# Side-chain swaps in an antibody Fv designed against ISG20L2

Target, ISG20L2 (UniProt Q9H9L3), in the portion modelled: PRKMVAIDCEMVGTGPKGHVSSLARCSIVNYNGDVLYDEYILPPCHIVDYRTRWSGIRKQHMVNATPFKIARGQILKILTGKIVVGHAIHNDFKALQYFHPKSLTRDTSHIPPLNRKADCPENATMSLKHLTKKLLNRDIQVGKSGHSSVEDAQATMELYKLVEVEWEEHLARNPP

Starting antibody Fv: VH: QVQLVQSGAEVKKPGASVKVSCKASGYTFTDYYMHWVRQAPGQGLEWVGWINPDSGGTFYAQKFRGRVTMTRDTSISTAYMELSRLRSDDTAVYYCARGDWSYGYEFDLWGRGTLVTVSS VL: QAVLTQPPSVSGAPGQRVTISCTGSSSNIGAGYDVHWYQQLPGTAPKLLIYDNSNRPSGVPDRFSGSKSGTSASLAITGLQAEDEADYYCQSYDSSLSAWVFGGGTQLTVL

Folding the sequences together gives this model.
């Protein structure tokens, strides 16, 4: 059996008018929710919009942040060969400039049985906050200080565990 | 109709540069990575790099770093590949090919190719 | 030298079955990355034939099939027809190179 990790990233705005999303924090937890990686990351280009209300990233976090190229290498070493769980995870991989095998990727925003457990339409894209409140009775992303990628990664792993047996069996019968 | 239309054949001398264009139609240009792949006469396929048309971000195969530049113009749904300091072994057909940037690793749509001939 | 290894040529008579192998390594196919297959008819661009190891795009006949096991993949063509005469390439992603990688290509001759 392959090892499983959950990932969550926070992005800042770069490029023209700050519209490009660039990686500024990444957290990775193991199956039990223990933190394997949690770093602030300095994008390789100028930050136009810290997006602090959602990202939690402030200018002071960038002073000693790990340069993107170095952080990317560290993160990819952790992800390689593992089942990686995330919420709308394609955005995290895009920010990492990384392509993880489809067969080893789990996206909690696209798991119909998880939506069903939350009394949500099976094909709807539900927020991590909503699913976590409904299924784990826990509030995340509270306040105006921005999201915690550690908290979000931990919540994502716990949500996946609720459907893990069913969904792993489904994927075995219906390879992606 | 969903298609990629490439610029015409080019003949260049060693040391020159070439810029090949690839115009997308029939789909949302910024939803897919654009890849460039070349094929020397009688040889196999060789991946050159990708551009994300949404962000303008690029990644090049190691062999081409320092000589290739990929750009795009989203207002006309067109991707470009420029290869500089051309050598005779750069003679090849250059293809653009679309890949899904979310989960797609397959190239499901290809241009017809642009022959670039480098001769002294 | 190609990262993925394919036989340079295979041949078969009309109606027969042929297979084309694609051998990778622990950094590509063995790392769990899917294999895709492309058909290239003479003088034309490659065309997606098989994606995600075994899926056929619309319009590809069911006599084309693919599989993956371990570090290798295979393309099978049954009921071989003259129009199948083409070059065939496998493709995957290699995490150590951070690159899409192709096999060297296999020339299929229909006898």
């Amino acid at each position: 059996p392959r090892k499983m990790v959950a990932i969550d990233c926070e992005m800042v705005g770069t490029g023209p008018k700050g519209h490009v999303s660039s990686l500024a924090r990444c957290s990775i937890v193991n199956y039990n929710g223990d933190v394997l990686y949690d770093e602030y990351i300095l994008p390789p280009c100028h930050i136009v919009d810290y997006r602090t209300r959602w990202s939690g990233i402030r200018k002071q976090h960038m002073v000693n942040a790990t340069p993107f190229k170095i952080a990317r290498g560290q993160i990819l070493k952790i992800l390689t060969g593992k089942i990686v769980v995330g919420h709308a995870i394609h955005n995290d991989f895009k920010a990492l400039q990384y392509f993880h095998p489809k067969s080893l990727t789990r996206d909690t925003s696209h798991i119909p049985p998880l939506n069903r457990k939350a009394d949500c339409p099976e094909n709807a894209t539900m927020s991590l906050k909503h699913l976590t409140k409904k299924l784990l009775n826990r509030d995340i992303q509270v306040g105006k200080s921005g999201h915690s990628s550690v908290e979000d990664a931990q919540a994502t792993m716990e949500l996946y565990k609720l459907v893990e047996v069913e969904w792993e069996e489904h994927l075995a019968r219906n390879p992606p | 109709q969903v298609q990629l239309v490439q610029s015409g054949a080019e003949v260049k001398k060693p040391g020159a540069s070439v810029k090949v264009s690839c115009k997308a139609s029939g789909y949302t240009f910024t939803d897919y990575y654009m890849h460039w792949v070349r094929q020397a006469p009688g040889q196999g396929l060789e991946w050159v790099g990708w551009i994300n048309p949404d962000s303008g971000g690029t990644f090049y195969a190691q062999k081409f770093r320092g000589r290739v530049t990929m750009t795009r113009d989203t207002s006309i749904s067109t991707a470009y590949m420029e290869l500089s300091r051309l050598r005779s072994d750069d003679t090849a057909v250059y293809y653009c090919a679309r890949g899904d940037w979310s989960y797609g690793y397959e190239f499901d749509l290809w241009g017809r190719g642009t022959l670039v001939t480098v001769s002294s | 030298q190609a990262v993925l290894t394919q036989p340079p040529s295979v041949s078969g008579a009309p109606g027969q079955r042929v297979t084309i192998s694609c051998t990778g390594s622990s950094s590509n196919i063995g790392a769990g990355y899917d294999v895709h297959w492309y058909q290239q008819l003479p003088g034309t661009a490659p065309k997606l034939l098989i994606y995600d190891n075994s899926n056929r795009p619309s319009g590809v006949p069911d006599r084309f099939s693919g599989s993956k096991s371990g570090t290798s993949a295979s393309l099978a063509i049954t009921g071989l027809q003259a129009e199948d005469e083409a070059d065939y390439y496998c493709q995957s992603y290699d995490s150590s190179l951070s690159a899409w990688v192709f096999g060297g290509g296999t020339q299929l001759t229909v006898l």

Residues are numbered sequentially along each chain shown, not by an antibody scheme. The target site includes a mostly loop segment from Gln97 to Leu104, where Tyr98, Phe99 and Pro101 offer nonpolar surface beside Lys102 and Ser103. Helices contribute Arg72, His90 and Lys94, strands contribute Val20 and Asp107, and other loops add Thr80, His110 and Pro176.

Nothing here was measured: all structures and outcomes come from structure prediction. Each trial makes one or more swaps in the baseline, the best design so far, and is compared with it. The first baseline is the starting Fv, which the prediction cannot place on the target with confidence.

Trial 1. In complex with the target, the light-chain S95F variant is predicted to be affinity-neutral, faring as poorly as the baseline. The swap replaces a small hydroxyl side chain in CDR-L3 with an aromatic ring. Neither design has a reliable placement, so no contacts can be assigned to either residue. The swap is dropped.

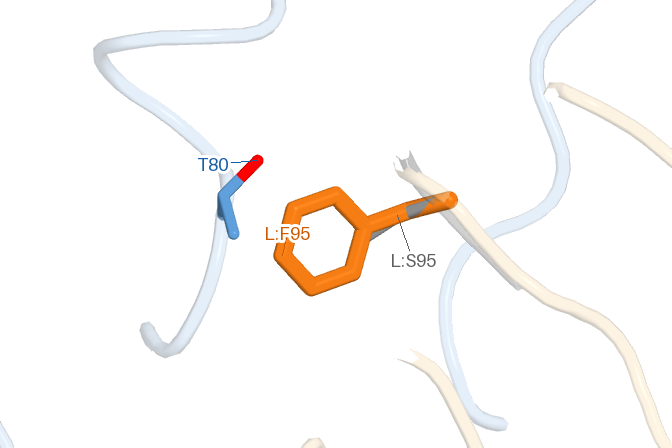
Light-chain S95F is shown with target Thr80, with the old side chain in gray, the new one in orange and the target residue in blue. Only one of the repeated predictions is pictured each time, with dashes for its possible hydrogen bonds; the text counts only contacts that most of the models share.

Trial 2. Heavy-chain W101F leaves predicted affinity for the target as poor as it was. This CDR-H3 position stays aromatic but loses some bulk and the indole hydrogen-bond donor. The Fv still finds no definite position on the target, and heavy-chain Trp101 stays.

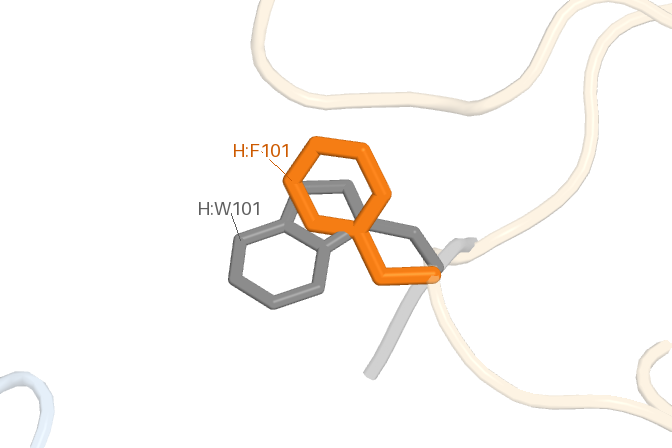
Heavy-chain W101F is shown with the old binder laid onto the new pose and no target residue near enough to draw.

Trial 3. With heavy-chain D100L + W101Y and light-chain S98E, the binder is expected to bind as poorly as the baseline. CDR-H3 trades an acid for a hydrophobic side chain and an indole for a phenol, while CDR-L3 gains a negative charge. The complex remains too uncertain to interpret, and none of the swaps is kept.

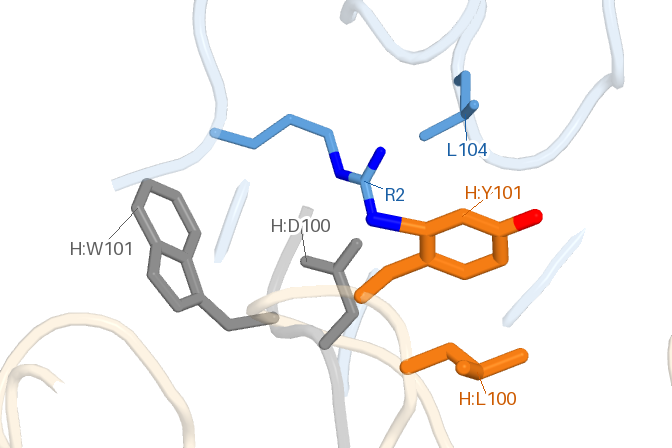
Heavy-chain D100L + W101Y is shown with target Arg2 and Leu104, the old binder overlaid on the new pose.

Trial 4. The light-chain D34E + S98E variant is predicted to be strongly affinity-enhancing. The Fv now takes a defined position. In CDR-L1, light-chain Glu34 hydrogen-bonds to the backbone of target Lys102 and Ser103 and lies against Lys102. In CDR-L3, light-chain Glu98 forms a salt bridge with target Arg72. Glutamate is one methylene longer than aspartate, which may let it reach the loop backbone, and it supplies a charge that serine lacks. Neither swap is tested alone, although S98E did not rescue the combination in trial 3. Both enter the baseline.

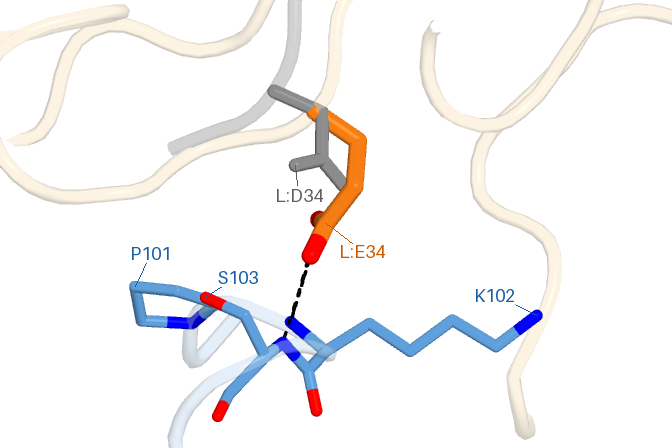
Light-chain D34E is shown with target Pro101, Lys102 and Ser103.

Trial 5. Heavy-chain S102D with light-chain E34D + E98S greatly weakens predicted affinity. The light-chain swaps undo trial 4, removing the glutamates that engage the target's loop backbone and Arg72. In CDR-H3, heavy-chain Ser102, which rests against target His90, becomes an acid. The placement turns uncertain again. The reversions could account for that by themselves, so little can be inferred about S102D. The baseline stands.

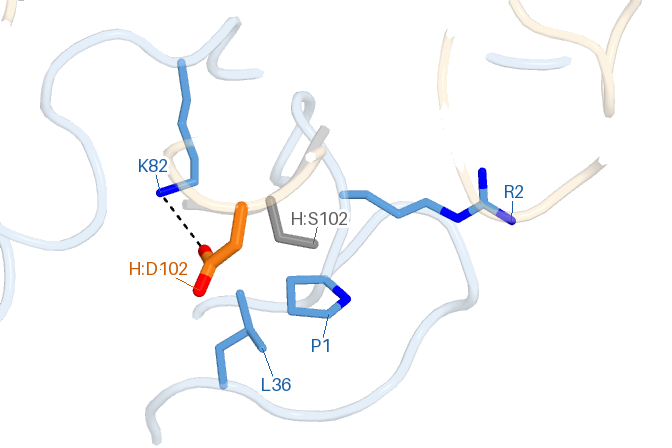
Heavy-chain S102D is shown with target Pro1, Arg2, Leu36 and Lys82, the old binder overlaid on the new pose.

Trial 6. With heavy-chain G99E + W101Y and light-chain E34D, the binder is expected to bind far more weakly than the baseline. Before the swaps, heavy-chain Gly99 in CDR-H3 has no consistent target contact, heavy-chain Trp101 lies against target His90 and Lys94, and light-chain Glu34 holds the loop backbone. Afterward there is no reliable complex, even though light-chain Glu98 remains. This fits a need for the longer acid at light-chain position 34, but a charged side chain in place of glycine could also disturb CDR-H3. The swaps are discarded.

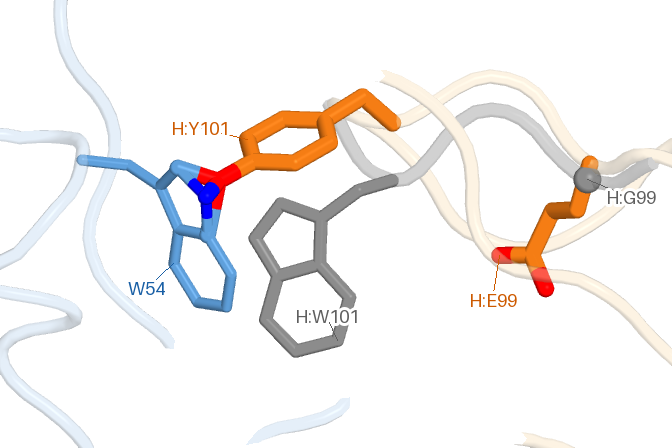
Heavy-chain G99E + W101Y is shown with target Trp54, the old binder overlaid on the new pose.

Trial 7. The light-chain H36Y + S95I variant is modelled as affinity-enhancing. Neither original residue has a consistent target contact. Light-chain Ile95 in CDR-L3 now sits against target Thr80 and Tyr98, whereas light-chain Tyr36 in CDR-L1 only grazes target Lys102. Light-chain Glu34 also gains contact with target Pro101. Burial of the branched, nonpolar isoleucine is a plausible source of the gain, but the trial does not separate the swaps. Both are carried forward.

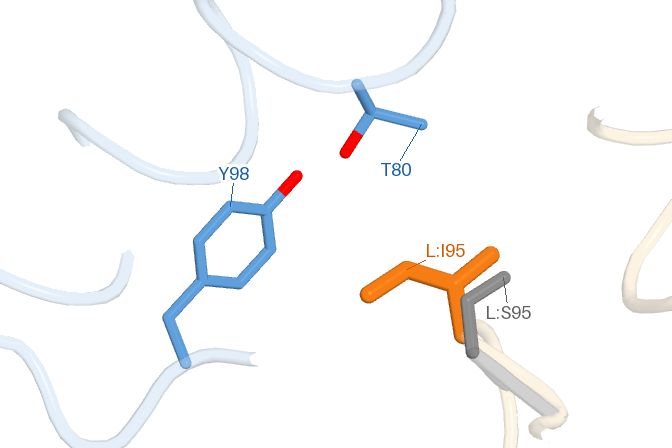
Light-chain S95I is shown with target Thr80 and Tyr98.

Trial 8. Heavy-chain N52D improves predicted affinity for the target. In CDR-H2, heavy-chain Asn52 only brushes target Lys94, while Asp52 forms a salt bridge with it. The two side chains are nearly the same size, so the benefit probably comes from placing a negative charge beside the lysine. Heavy-chain Trp101 also picks up packing against target His90 relative to the trial 7 design. The swap joins the baseline.

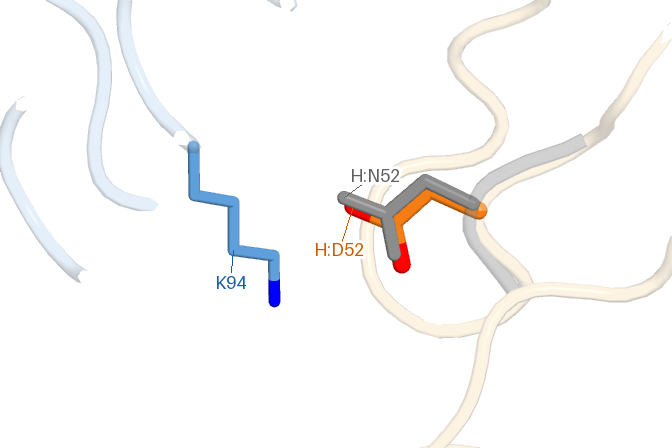
Heavy-chain N52D is shown with target Lys94.

Trial 9. With light-chain G32A, the binder is expected to bind about as strongly as the baseline. The glycine, in CDR-L1, makes a backbone hydrogen bond to target Ser103, whereas alanine nestles against target Pro101 and Leu104. Elsewhere, heavy-chain Tyr103 gains hydrogen bonds to target His90 and Asp107 and packs against the latter. The new contacts may merely offset the lost hydrogen bond. The baseline is unchanged.

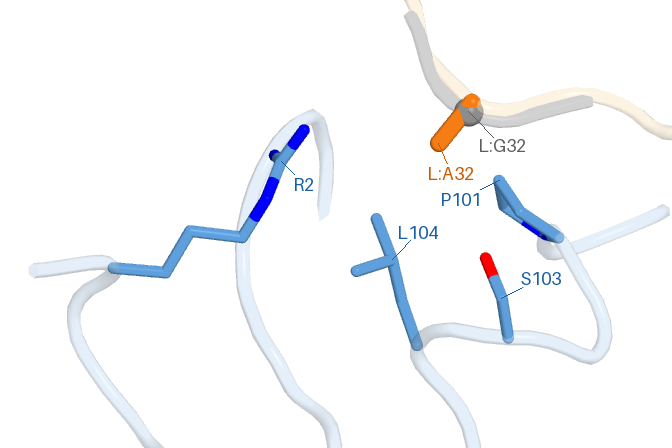
Light-chain G32A is shown with target Arg2, Pro101, Ser103 and Leu104.

Trial 10. The variant carrying heavy-chain W101Y and light-chain G32A is predicted to be roughly affinity-neutral. Heavy-chain Tyr101 keeps the tryptophan's packing against target His90 and Lys94 and adds a hydrogen bond to Lys94. Light-chain Ala32 again meets target Pro101 and Leu104. Heavy-chain Asp54 gains a salt bridge with target Lys94, heavy-chain Tyr105 reaches target Lys102, and light-chain Asp52 reaches target Pro176, but light-chain Ile95 loses target Thr80. Either aromatic side chain appears acceptable at heavy-chain position 101 in this setting, yet the added contacts bring no net gain. Neither swap is kept.

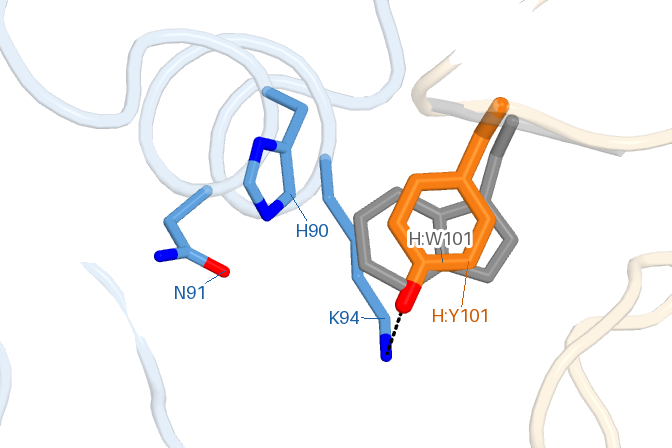
Heavy-chain W101Y is shown with target His90, Asn91 and Lys94.

Trial 11. Heavy-chain R65E with light-chain G32A slightly improves predicted affinity. The alanine again exchanges the hydrogen bond to target Ser103 for contact with target Pro101 and Leu104. Heavy-chain position 65 lies in the framework and has no consistent target contact as either arginine or glutamate. Because G32A alone was neutral, the charge reversal may supply the small margin, but the contacts do not explain how. Both swaps enter the baseline.

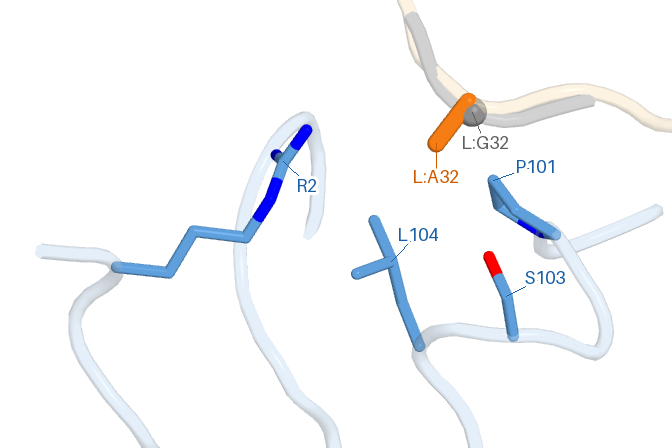
Light-chain G32A is shown beside target Arg2, Pro101, Ser103 and Leu104.

Trial 12. With heavy-chain S102Y + Y103N and light-chain Y33L, the binder is expected to bind far more weakly than the baseline. In the baseline, heavy-chain Ser102 touches target His90. Heavy-chain Tyr103 lies against target His90 and His110, hydrogen-bonds to Asp107 and His110, and makes a backbone hydrogen bond with target Lys102. Light-chain Tyr33 in CDR-L1 covers target Phe99, His100 and Pro101 and hydrogen-bonds to the Phe99 backbone. The variant has no reliable placement. Losing two tyrosines that both pack and hydrogen-bond is a likely cause, although a large ring replacing the serine could also crowd the interface. The baseline stands.

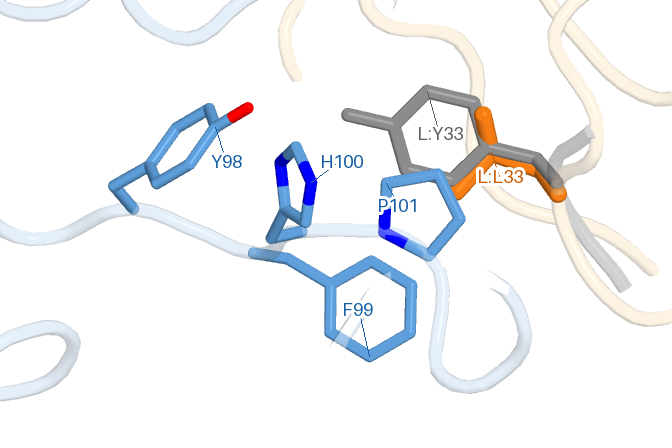
Light-chain Y33L is shown with target Tyr98, Phe99, His100 and Pro101.

Trial 13. The variant carrying heavy-chain D31N + W101Y and light-chain A32G is modelled as slightly affinity-reducing. Heavy-chain position 31, in CDR-H1, makes no consistent target contact in either form. Heavy-chain Tyr101 packs against and hydrogen-bonds to target Lys94 but lacks the tryptophan's contact with target His90. Light-chain Gly32 recovers the bond to target Ser103 and gives up Pro101 and Leu104. Heavy-chain Asp54 gains a salt bridge with target Lys94. The lost packing may slightly outweigh the polar gains, though no single swap can be blamed. None is kept.

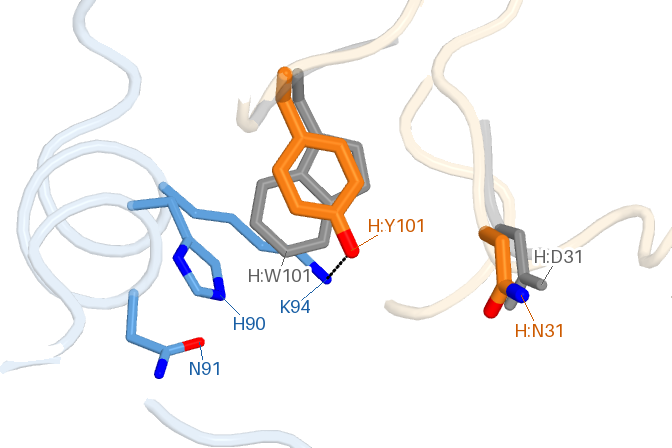
Heavy-chain D31N + W101Y is shown with target His90, Asn91 and Lys94.

Trial 14. Heavy-chain S55I with light-chain N53I + Y93R greatly weakens predicted affinity. In the baseline, heavy-chain Ser55 in CDR-H2 rests against target Val20, light-chain Asn53 in CDR-L2 only skims target Pro176, and light-chain Tyr93 in CDR-L3 lies against target Phe99. The variant cannot be placed with confidence. Arginine removes an aromatic partner of Phe99 and brings positive charge to a site bearing several basic residues, which may explain the loss, but either isoleucine could contribute. The swaps are discarded.

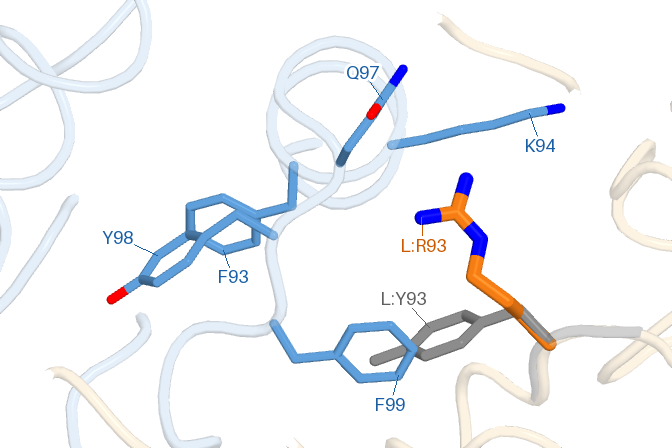
Light-chain Y93R is shown with target Phe93, Lys94, Gln97, Tyr98 and Phe99, the old binder overlaid on the new pose.

The best design overall is that of trial 11, with heavy-chain N52D + R65E and light-chain G32A + D34E + H36Y + S95I + S98E. Its interface is modelled with confidence, and it is predicted to bind far better than the start.

Final sequence: VH: QVQLVQSGAEVKKPGASVKVSCKASGYTFTDYYMHWVRQAPGQGLEWVGWIDPDSGGTFYAQKFEGRVTMTRDTSISTAYMELSRLRSDDTAVYYCARGDWSYGYEFDLWGRGTLVTVSS VL: QAVLTQPPSVSGAPGQRVTISCTGSSSNIGAAYEVYWYQQLPGTAPKLLIYDNSNRPSGVPDRFSGSKSGTSASLAITGLQAEDEADYYCQSYDISLEAWVFGGGTQLTVL

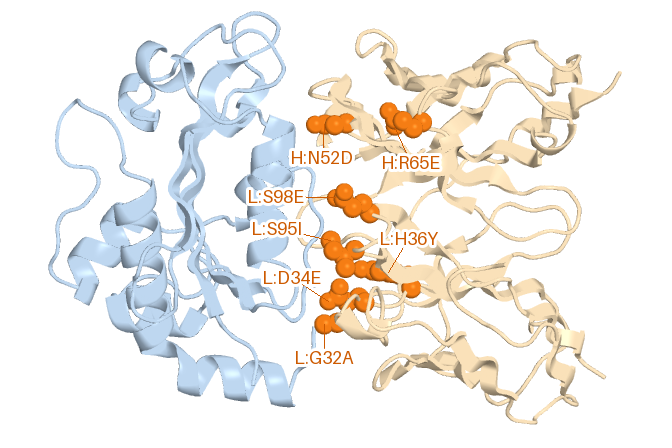
The whole final complex is shown with the target in pale blue, the binder in pale orange and the side chains that differ from the start as orange spheres.

Against this target, the predictions favor acidic side chains around an aromatic core. Heavy-chain Asp52, facing target Lys94, is the one gain traced to a swap made alone. Light-chain Glu34, at the backbone of target Lys102 and Ser103, and light-chain Glu98, at target Arg72, give the largest predicted gain as a pair. Light-chain Asp52 adds a salt bridge with target Lys102.

In the core, target Phe99 is surrounded by heavy-chain Tyr33, Trp50 and Tyr105 and light-chain Tyr33, Tyr93 and Trp100, while heavy-chain Trp101, Ser102 and Tyr103 cover target His90. Tyrosine can stand in at heavy-chain position 101, with no evident advantage. The predictions also favor a branched nonpolar residue at light-chain position 95, tested together with light-chain Tyr36, and accept either glycine or alanine at light-chain position 32.

They disfavor combinations that shorten light-chain Glu34 to aspartate or remove the ring from heavy-chain Tyr103, light-chain Tyr33 or light-chain Tyr93. Each of those swaps comes with others, so its individual cost is uncertain, but every such variant loses its defined position on the target.